# Substitutions in an antibody Fv against a putative restriction endonuclease

The target is a putative restriction endonuclease from Actinomycetes, or possibly one domain of it: MPIHTRRHGRVQGGERDRTLERRCYARAGIPLYLLCDRELETVTLHSEPGSNDYRTVLSVTYGKSLLLPEPFGFELETADLI

The starting design is an Fv, with heavy and light variable domains: VH: EVQLVQSGAEVKKPGSSVKVSCKASGGTSNFYAISWVRQAPGQGLEWMGVIIPQLGYADYAQKFQGRVTITADESTSTAYMELSSLRSEDTAVYYCARKEYLSGGKDGFYWGQGTLVTVSS VL: NFMLTQPHSVSESPGKTVTISCTRSSGSIGSNYVQWYQQRPGSAPTTVIYRDSNRPSGVPDRFSGSIDSSSNSASLTISGLKTEDEADYYCQSFDSSAGLQVFGGGTKLTVL

Numbering runs sequentially along each chain and follows no antibody scheme. Binder residues are marked heavy or light, and all others belong to the target.

Much of the site lies in the target's C-terminal stretch, where hydrophobic Phe74, Leu76, Leu81 and Ile82 are interspersed with acidic Glu75, Glu77 and Asp80. Strand residues Ile3, Thr5 and Arg7 lie by heavy CDR2, and loop residues Tyr62 and Gly63 face light CDR3. Every structure and binding outcome here comes from computation, not measurement.

## Step 1: leucine for heavy Ile52, valine for light Ala98

With leucine in place of heavy Ile52 and valine in place of light Ala98, predicted binding is essentially unchanged. The leucine keeps the contact with Asp80 and adds Leu81, while the valine's backbone hydrogen-bonds to Arg38. These additions bring no evident benefit, so the starting sequence remains the working design.

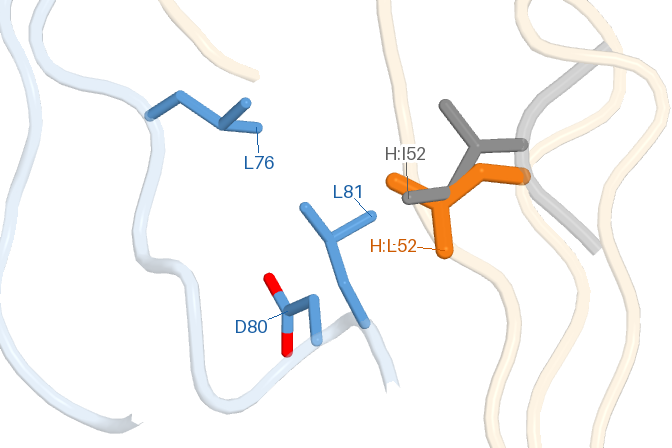
Leucine (orange) in place of heavy Ile52 (gray), with target Leu76, Asp80 and Leu81 in blue. Each close-up shows one of several predicted models, with close polar atoms joined by dashes; a bond that most other predictions lack is treated as absent in the text.

## Step 2: phenylalanine for heavy Tyr57, lysine for heavy Ser103, leucine for light Gly99

Phenylalanine in place of heavy Tyr57, lysine in place of heavy Ser103 and leucine in place of light Gly99 are together predicted to be beneficial, and all three are kept. The ring still rests on Arg7 and Leu81 but loses its hydrogen bond to the Leu81 backbone. The lysine pairs with Glu70 and lies against Gly73, which serine only grazed. In light CDR3, where glycine merely brushed Ile82, leucine packs against Arg38, Tyr62 and Ile82, plausibly burying more nonpolar surface. This step alone cannot apportion the credit.

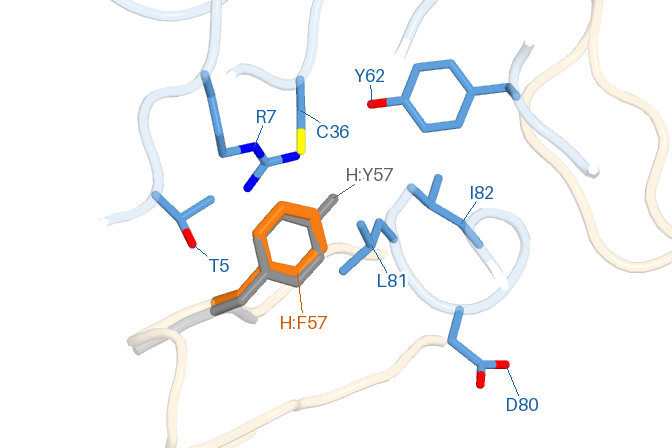
Phenylalanine in place of heavy Tyr57, near target Thr5, Arg7, Cys36 and Leu81.

## Step 3: lysine for heavy Val50, aspartate for light Arg51, leucine for light Phe94

Lysine in place of heavy Val50, aspartate in place of light Arg51 and leucine in place of light Phe94 are predicted to be neutral as a set, and are not kept. The lysine gains hydrogen bonds to the backbones of Asp80 and Ile82, but the aspartate turns a salt bridge with Glu77 into a meeting of like charges. The leucine trades Tyr62 and Gly63 for Ile82. Gains and losses may be cancelling.

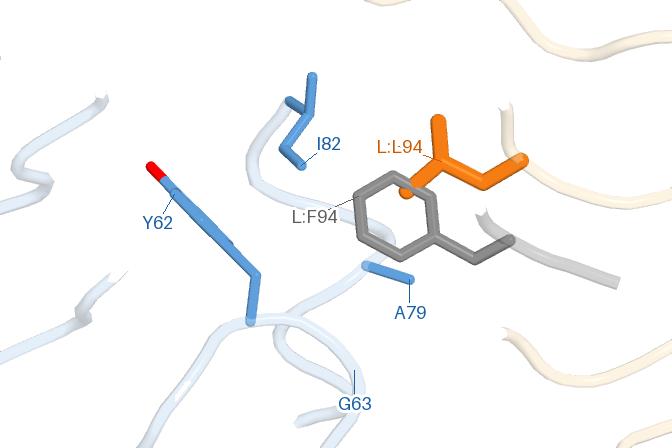
Leucine in place of light Phe94, with target Tyr62, Gly63, Ala79 and Ile82.

## Step 4: tyrosine for heavy Ser29, arginine for heavy Asp107

With tyrosine in place of heavy Ser29 and arginine in place of heavy Asp107, predicted binding is improved, and both enter the working design. Neither residue at heavy 29 makes a steady contact. The arginine, in CDR3, forms a salt bridge with Glu77 where aspartate had no stable partner, so the charge reversal is the likelier explanation. Elsewhere, heavy Phe57 gains Thr5 and Cys36, while heavy Lys103 loses Glu70 and Gly73.

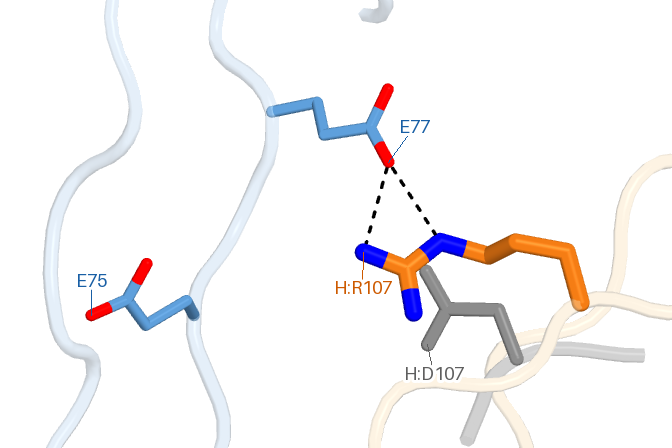
Arginine in place of heavy Asp107, beside target Glu75 and Glu77.

## Step 5: tyrosine for heavy Leu55

Tyrosine in place of heavy Leu55 is predicted to be strongly deleterious and is dropped. The leucine sits against Ile3, with its backbone hydrogen-bonded to Thr5. The variant cannot be placed reliably on the target, so there are no new contacts to read. A bulky ring with a polar tip may fit poorly here.

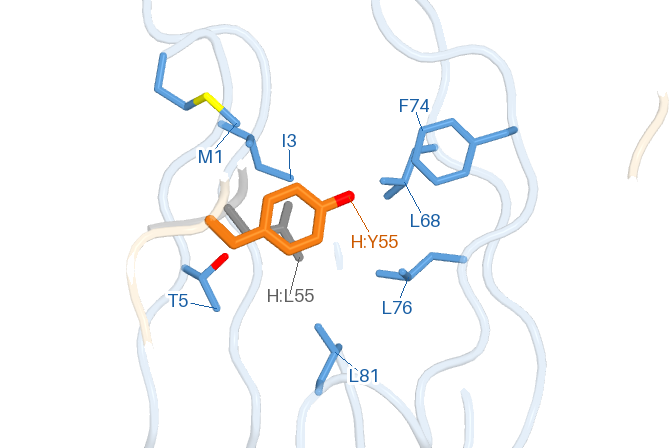
Tyrosine in place of heavy Leu55, with target Ile3, Thr5, Phe74 and Leu76.

## Step 6: isoleucine for heavy Arg107, lysine for heavy Gly108

For isoleucine in place of heavy Arg107 with lysine in place of heavy Gly108, the predicted effect is negative, and neither is kept. Isoleucine only skims Glu77, so the salt bridge is gone, and the lysine finds no steady partner. A positive charge one position along apparently does not compensate.

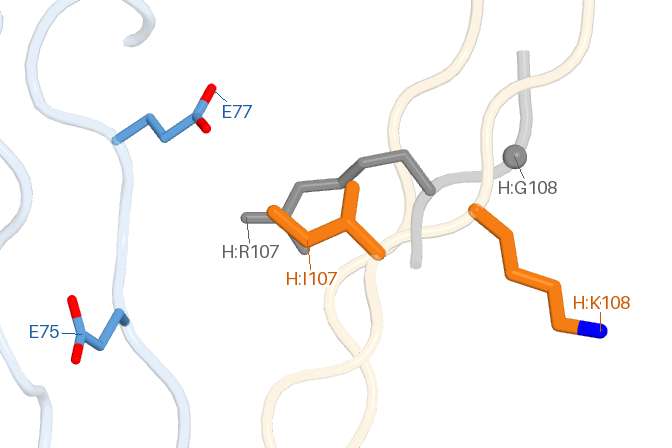
Isoleucine and lysine in place of heavy Arg107 and Gly108, with target Glu75 and Glu77.

## Step 7: alanine for heavy Val50, tyrosine for light Asn32

Alanine in place of heavy Val50 and tyrosine in place of light Asn32 are predicted to be harmful together, and the working design stands. The tyrosine makes more contacts than asparagine, lying on Gly63 and Lys64 and bonding to the Tyr62 backbone. However, alanine largely gives up valine's packing on Ile82, and heavy Lys99 loses its salt bridge with Glu77. Those losses may outweigh the gains.

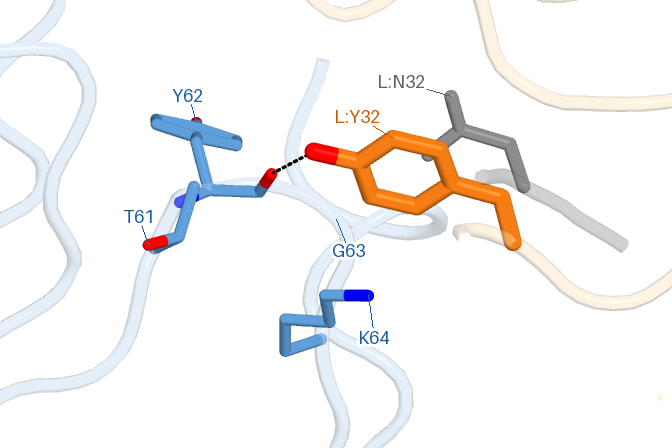
Tyrosine in place of light Asn32, alongside target Tyr62, Gly63 and Lys64.

## Step 8: lysine for heavy Arg107, leucine for light Ala98

Lysine in place of heavy Arg107 with leucine in place of light Ala98 is predicted to be helpful, and both are carried forward. Lysine preserves the salt bridge with Glu77 and also packs against that residue. The leucine just reaches Arg10 and Arg38, where alanine had no steady contact. Either small change could contribute.

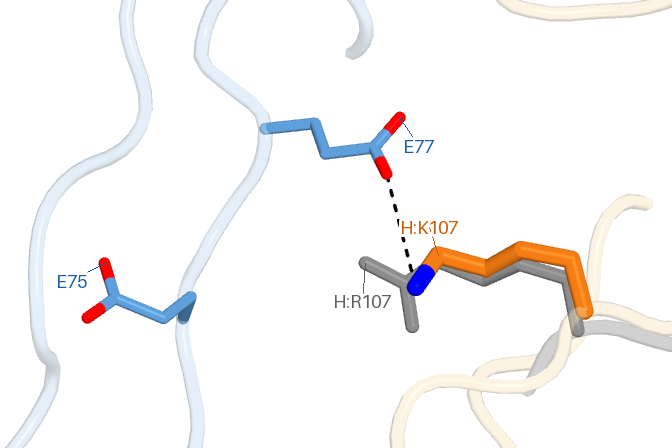
Lysine in place of heavy Arg107, near target Glu75 and Glu77.

## Step 9: arginine for light Gln101

Arginine in place of light Gln101 has a positive predicted effect and joins the working design. Glutamine hydrogen-bonds to the backbone of Ala79, whereas arginine bonds to that of Ile82, the last residue of the target sequence. A longer, positively charged donor may suit this chain end, which has acidic Asp80 close by.

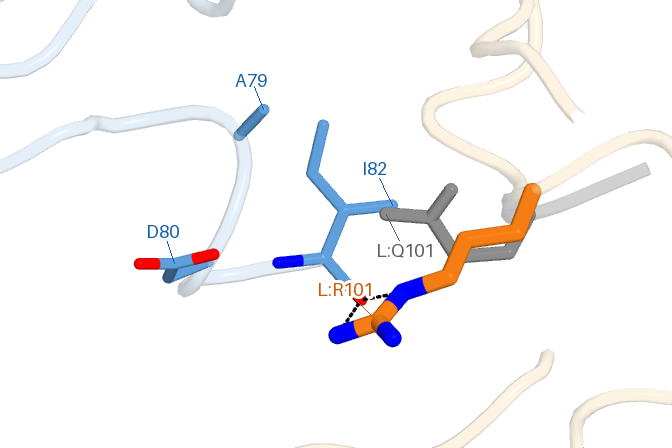
Arginine in place of light Gln101, with target Ala79, Asp80 and Ile82.

## Step 10: glycine for light Leu99

With glycine back in place of light Leu99, predicted binding is sharply reduced, so the leucine stays. Its packing against Arg38, Tyr62 and Ile82 and its backbone hydrogen bond to Arg38 give way to glancing contacts. Heavy Lys107 also loses its salt bridge. This reversal isolates one substitution from step 2 and suggests that the leucine contributed to that gain.

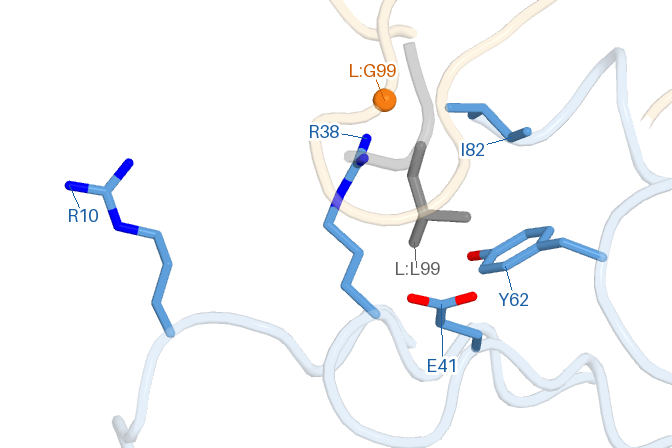
Glycine in place of light Leu99, with target Arg38, Tyr62 and Ile82.

## Step 11: phenylalanine for light Tyr33, tryptophan for light Phe94

Phenylalanine in place of light Tyr33 and tryptophan in place of light Phe94 are predicted to be harmless, but offer no gain and are not kept. Either ring at light 33 only grazes Gly63. Tryptophan retains Gly63 and Ile82 and exchanges Tyr62 for Ala79, apparently an even trade.

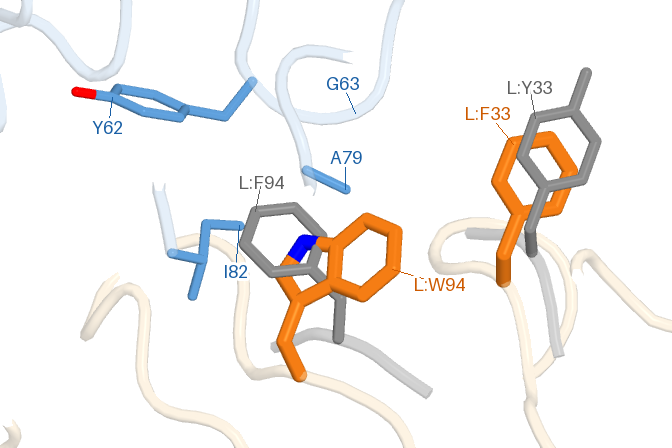
Tryptophan in place of light Phe94 and phenylalanine in place of light Tyr33, with target Tyr62, Gly63, Ala79 and Ile82.

## Step 12: phenylalanine for heavy Tyr101, tyrosine for light Leu98

For phenylalanine in place of heavy Tyr101 with tyrosine in place of light Leu98, the predicted effect is strongly negative, and both are discarded. Heavy Tyr101 lies on Phe74 and Leu76 and hydrogen-bonds to Asp80 and the Glu77 backbone. Phenylalanine keeps only Phe74. Light 98 loses only marginal contacts, so the missing hydroxyl is the likelier cause, though it is not tested alone.

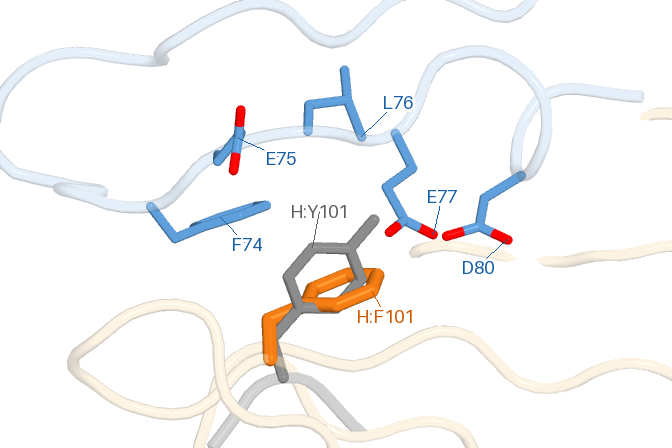
Phenylalanine in place of heavy Tyr101, with target Phe74, Leu76, Glu77 and Asp80.

## Step 13: glutamate for heavy Phe57

Glutamate in place of heavy Phe57 is predicted to be very harmful and is not adopted. It forms a salt bridge and a backbone hydrogen bond with Arg7, but forfeits the ring's packing against Thr5, Arg7, Cys36 and Leu81. A charge pair seems a poor exchange for that coverage.

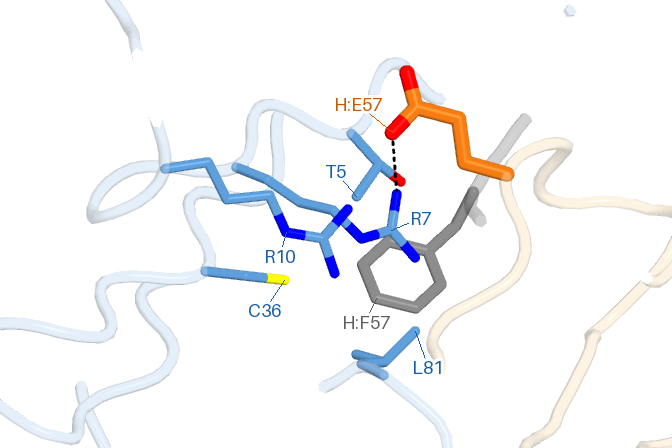
Glutamate in place of heavy Phe57, near target Thr5, Arg7, Cys36 and Leu81.

## Step 14: methionine for heavy Phe57

With methionine in place of heavy Phe57, predicted binding is greatly reduced, and phenylalanine stays. Methionine holds Thr5 and Leu81 but misses Arg7 and Cys36, and light Leu99 loses its hydrogen bond to Arg38. Hydrophobicity alone appears insufficient here, and the broad face of a ring probably matters.

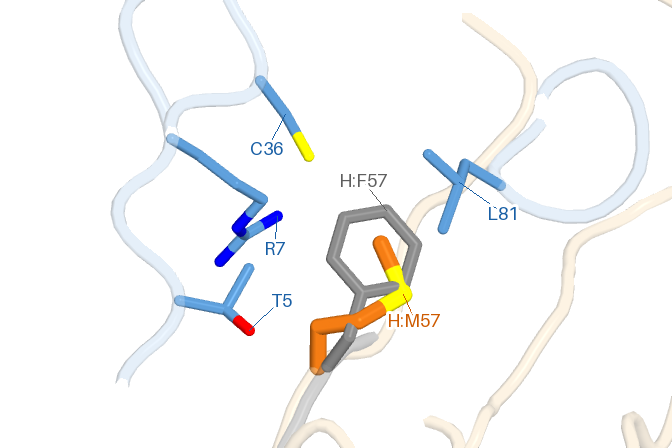
Methionine in place of heavy Phe57, with target Thr5, Arg7, Cys36 and Leu81.

## Step 15: methionine for heavy Phe57, arginine for heavy Tyr101

Methionine in place of heavy Phe57 combined with arginine in place of heavy Tyr101 is predicted to be severely deleterious, and neither is kept. No trustworthy model of the complex emerges to explain this. Two well-packed rings are removed, and since methionine alone is already costly, the arginine's own effect is unknown.

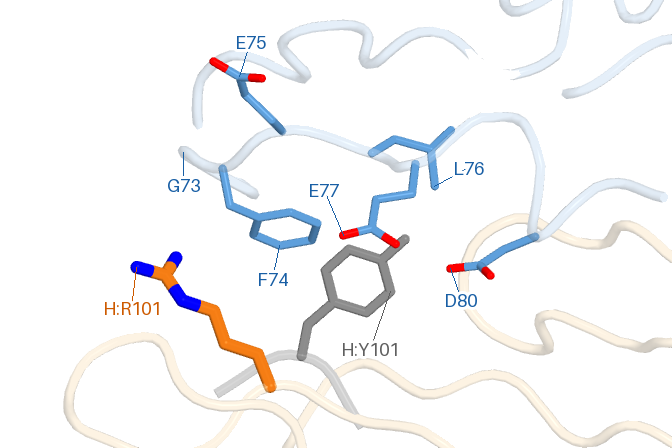
Arginine in place of heavy Tyr101, overlaid on the earlier design's pose, with target Phe74, Leu76, Glu77 and Asp80.

## Step 16: tyrosine for heavy Phe57

Tyrosine back in place of heavy Phe57 leaves predicted binding about unchanged, and the working design keeps phenylalanine. Tyrosine covers the same residues and restores the hydrogen bond to the Leu81 backbone. Set beside glutamate and methionine, this suggests that the aromatic ring is what counts and the hydroxyl is optional.

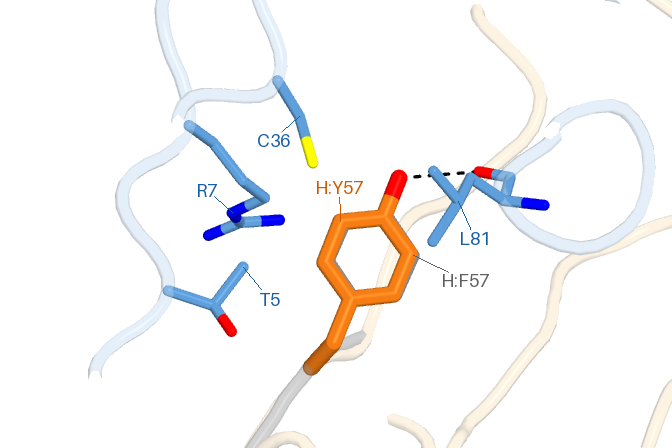
Tyrosine in place of heavy Phe57, among target Thr5, Arg7, Cys36 and Leu81.

## Step 17: phenylalanine for heavy Leu55, heavy Lys107 and light Arg51

Phenylalanine in place of each of heavy Leu55, heavy Lys107 and light Arg51 has a large negative predicted effect, and none is kept. At heavy 55 the ring adds Leu34 and Leu81 to leucine's contacts with Ile3 and Leu76, but the backbone bond to Thr5 goes. The other two substitutions each remove a salt bridge to Glu77. Leaving that acid with fewer partners is a plausible cost, although the three effects cannot be separated.

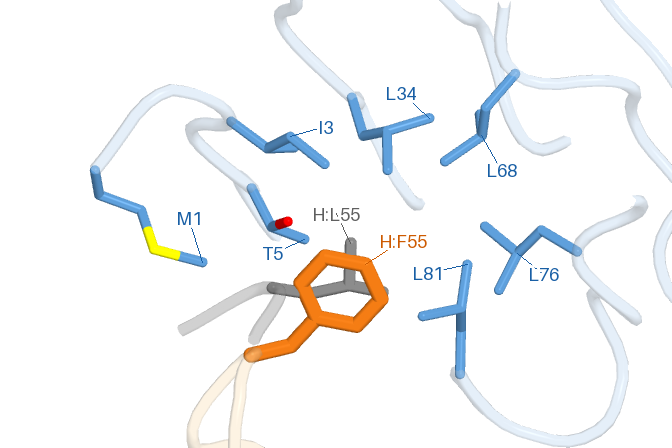
Phenylalanine in place of heavy Leu55, with target Ile3, Leu34, Leu76 and Leu81.

## Step 18: leucine for heavy Ile52, phenylalanine for heavy Leu55, glycine for light Leu99

With leucine in place of heavy Ile52, phenylalanine in place of heavy Leu55 and glycine in place of light Leu99, predicted binding is much reduced, and the set is dropped. Heavy Leu52 adds Leu81, and heavy Phe55 adds Leu34, Leu68 and Phe74, though heavy Phe57 loses Thr5 and Cys36. Glycine again surrenders the packing around Arg38 and Tyr62. Judging by step 10, that could explain the fall without any harm from the new ring.

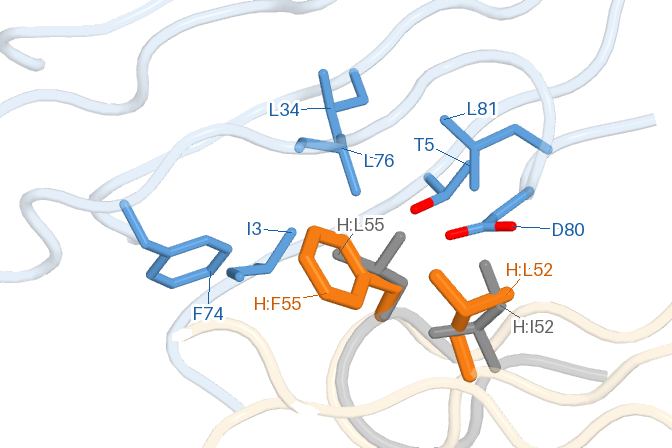
Phenylalanine in place of heavy Leu55 and leucine in place of heavy Ile52, with target Ile3, Leu34, Phe74, Asp80 and Leu81.

## The final design and what the target wants

The best design is the one reached in step 9, with predicted binding greatly improved over the start. It carries heavy Tyr29, Phe57, Lys103 and Lys107, and light Leu98, Leu99 and Arg101.

Its sequence is: VH: EVQLVQSGAEVKKPGSSVKVSCKASGGTYNFYAISWVRQAPGQGLEWMGVIIPQLGFADYAQKFQGRVTITADESTSTAYMELSSLRSEDTAVYYCARKEYLKGGKKGFYWGQGTLVTVSS VL: NFMLTQPHSVSESPGKTVTISCTRSSGSIGSNYVQWYQQRPGSAPTTVIYRDSNRPSGVPDRFSGSIDSSSNSASLTISGLKTEDEADYYCQSFDSSLLLRVFGGGTKLTVL

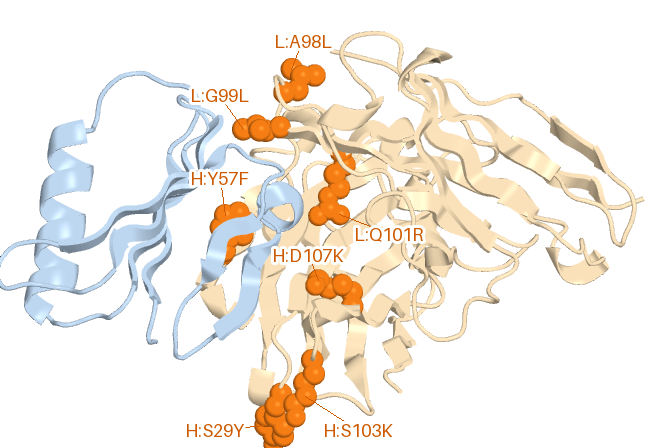
The final complex, with the target pale blue, the binder pale orange and side chains that differ from the start as orange spheres.

The predictions favor three packing anchors. Heavy 57 does best with phenylalanine or tyrosine across Thr5, Arg7, Cys36 and Leu81, and light 99 with leucine against Arg38, Tyr62 and Ile82. On less direct evidence, heavy 101 favors tyrosine, which combines packing on Phe74 and Leu76 with hydrogen bonds to Glu77 and Asp80.

They also favor positive charge along the acidic C-terminal stretch: lysine or arginine at heavy 107, joining heavy Lys99 and light Arg51 around Glu77, and arginine at light 101 by the Ile82 backbone. Heavy Phe31, Trp47 and Asp59 also contribute modelled contacts but are never varied, while light 94 appears tolerant of other large hydrophobic side chains.

The predictions argue against glutamate or methionine at heavy 57, glycine at light 99 and tyrosine in place of heavy Leu55. They probably also disfavor removing the heavy Tyr101 hydroxyl or the salt bridges to Glu77. Where these interactions are lost, extra contacts elsewhere do not generally restore predicted binding.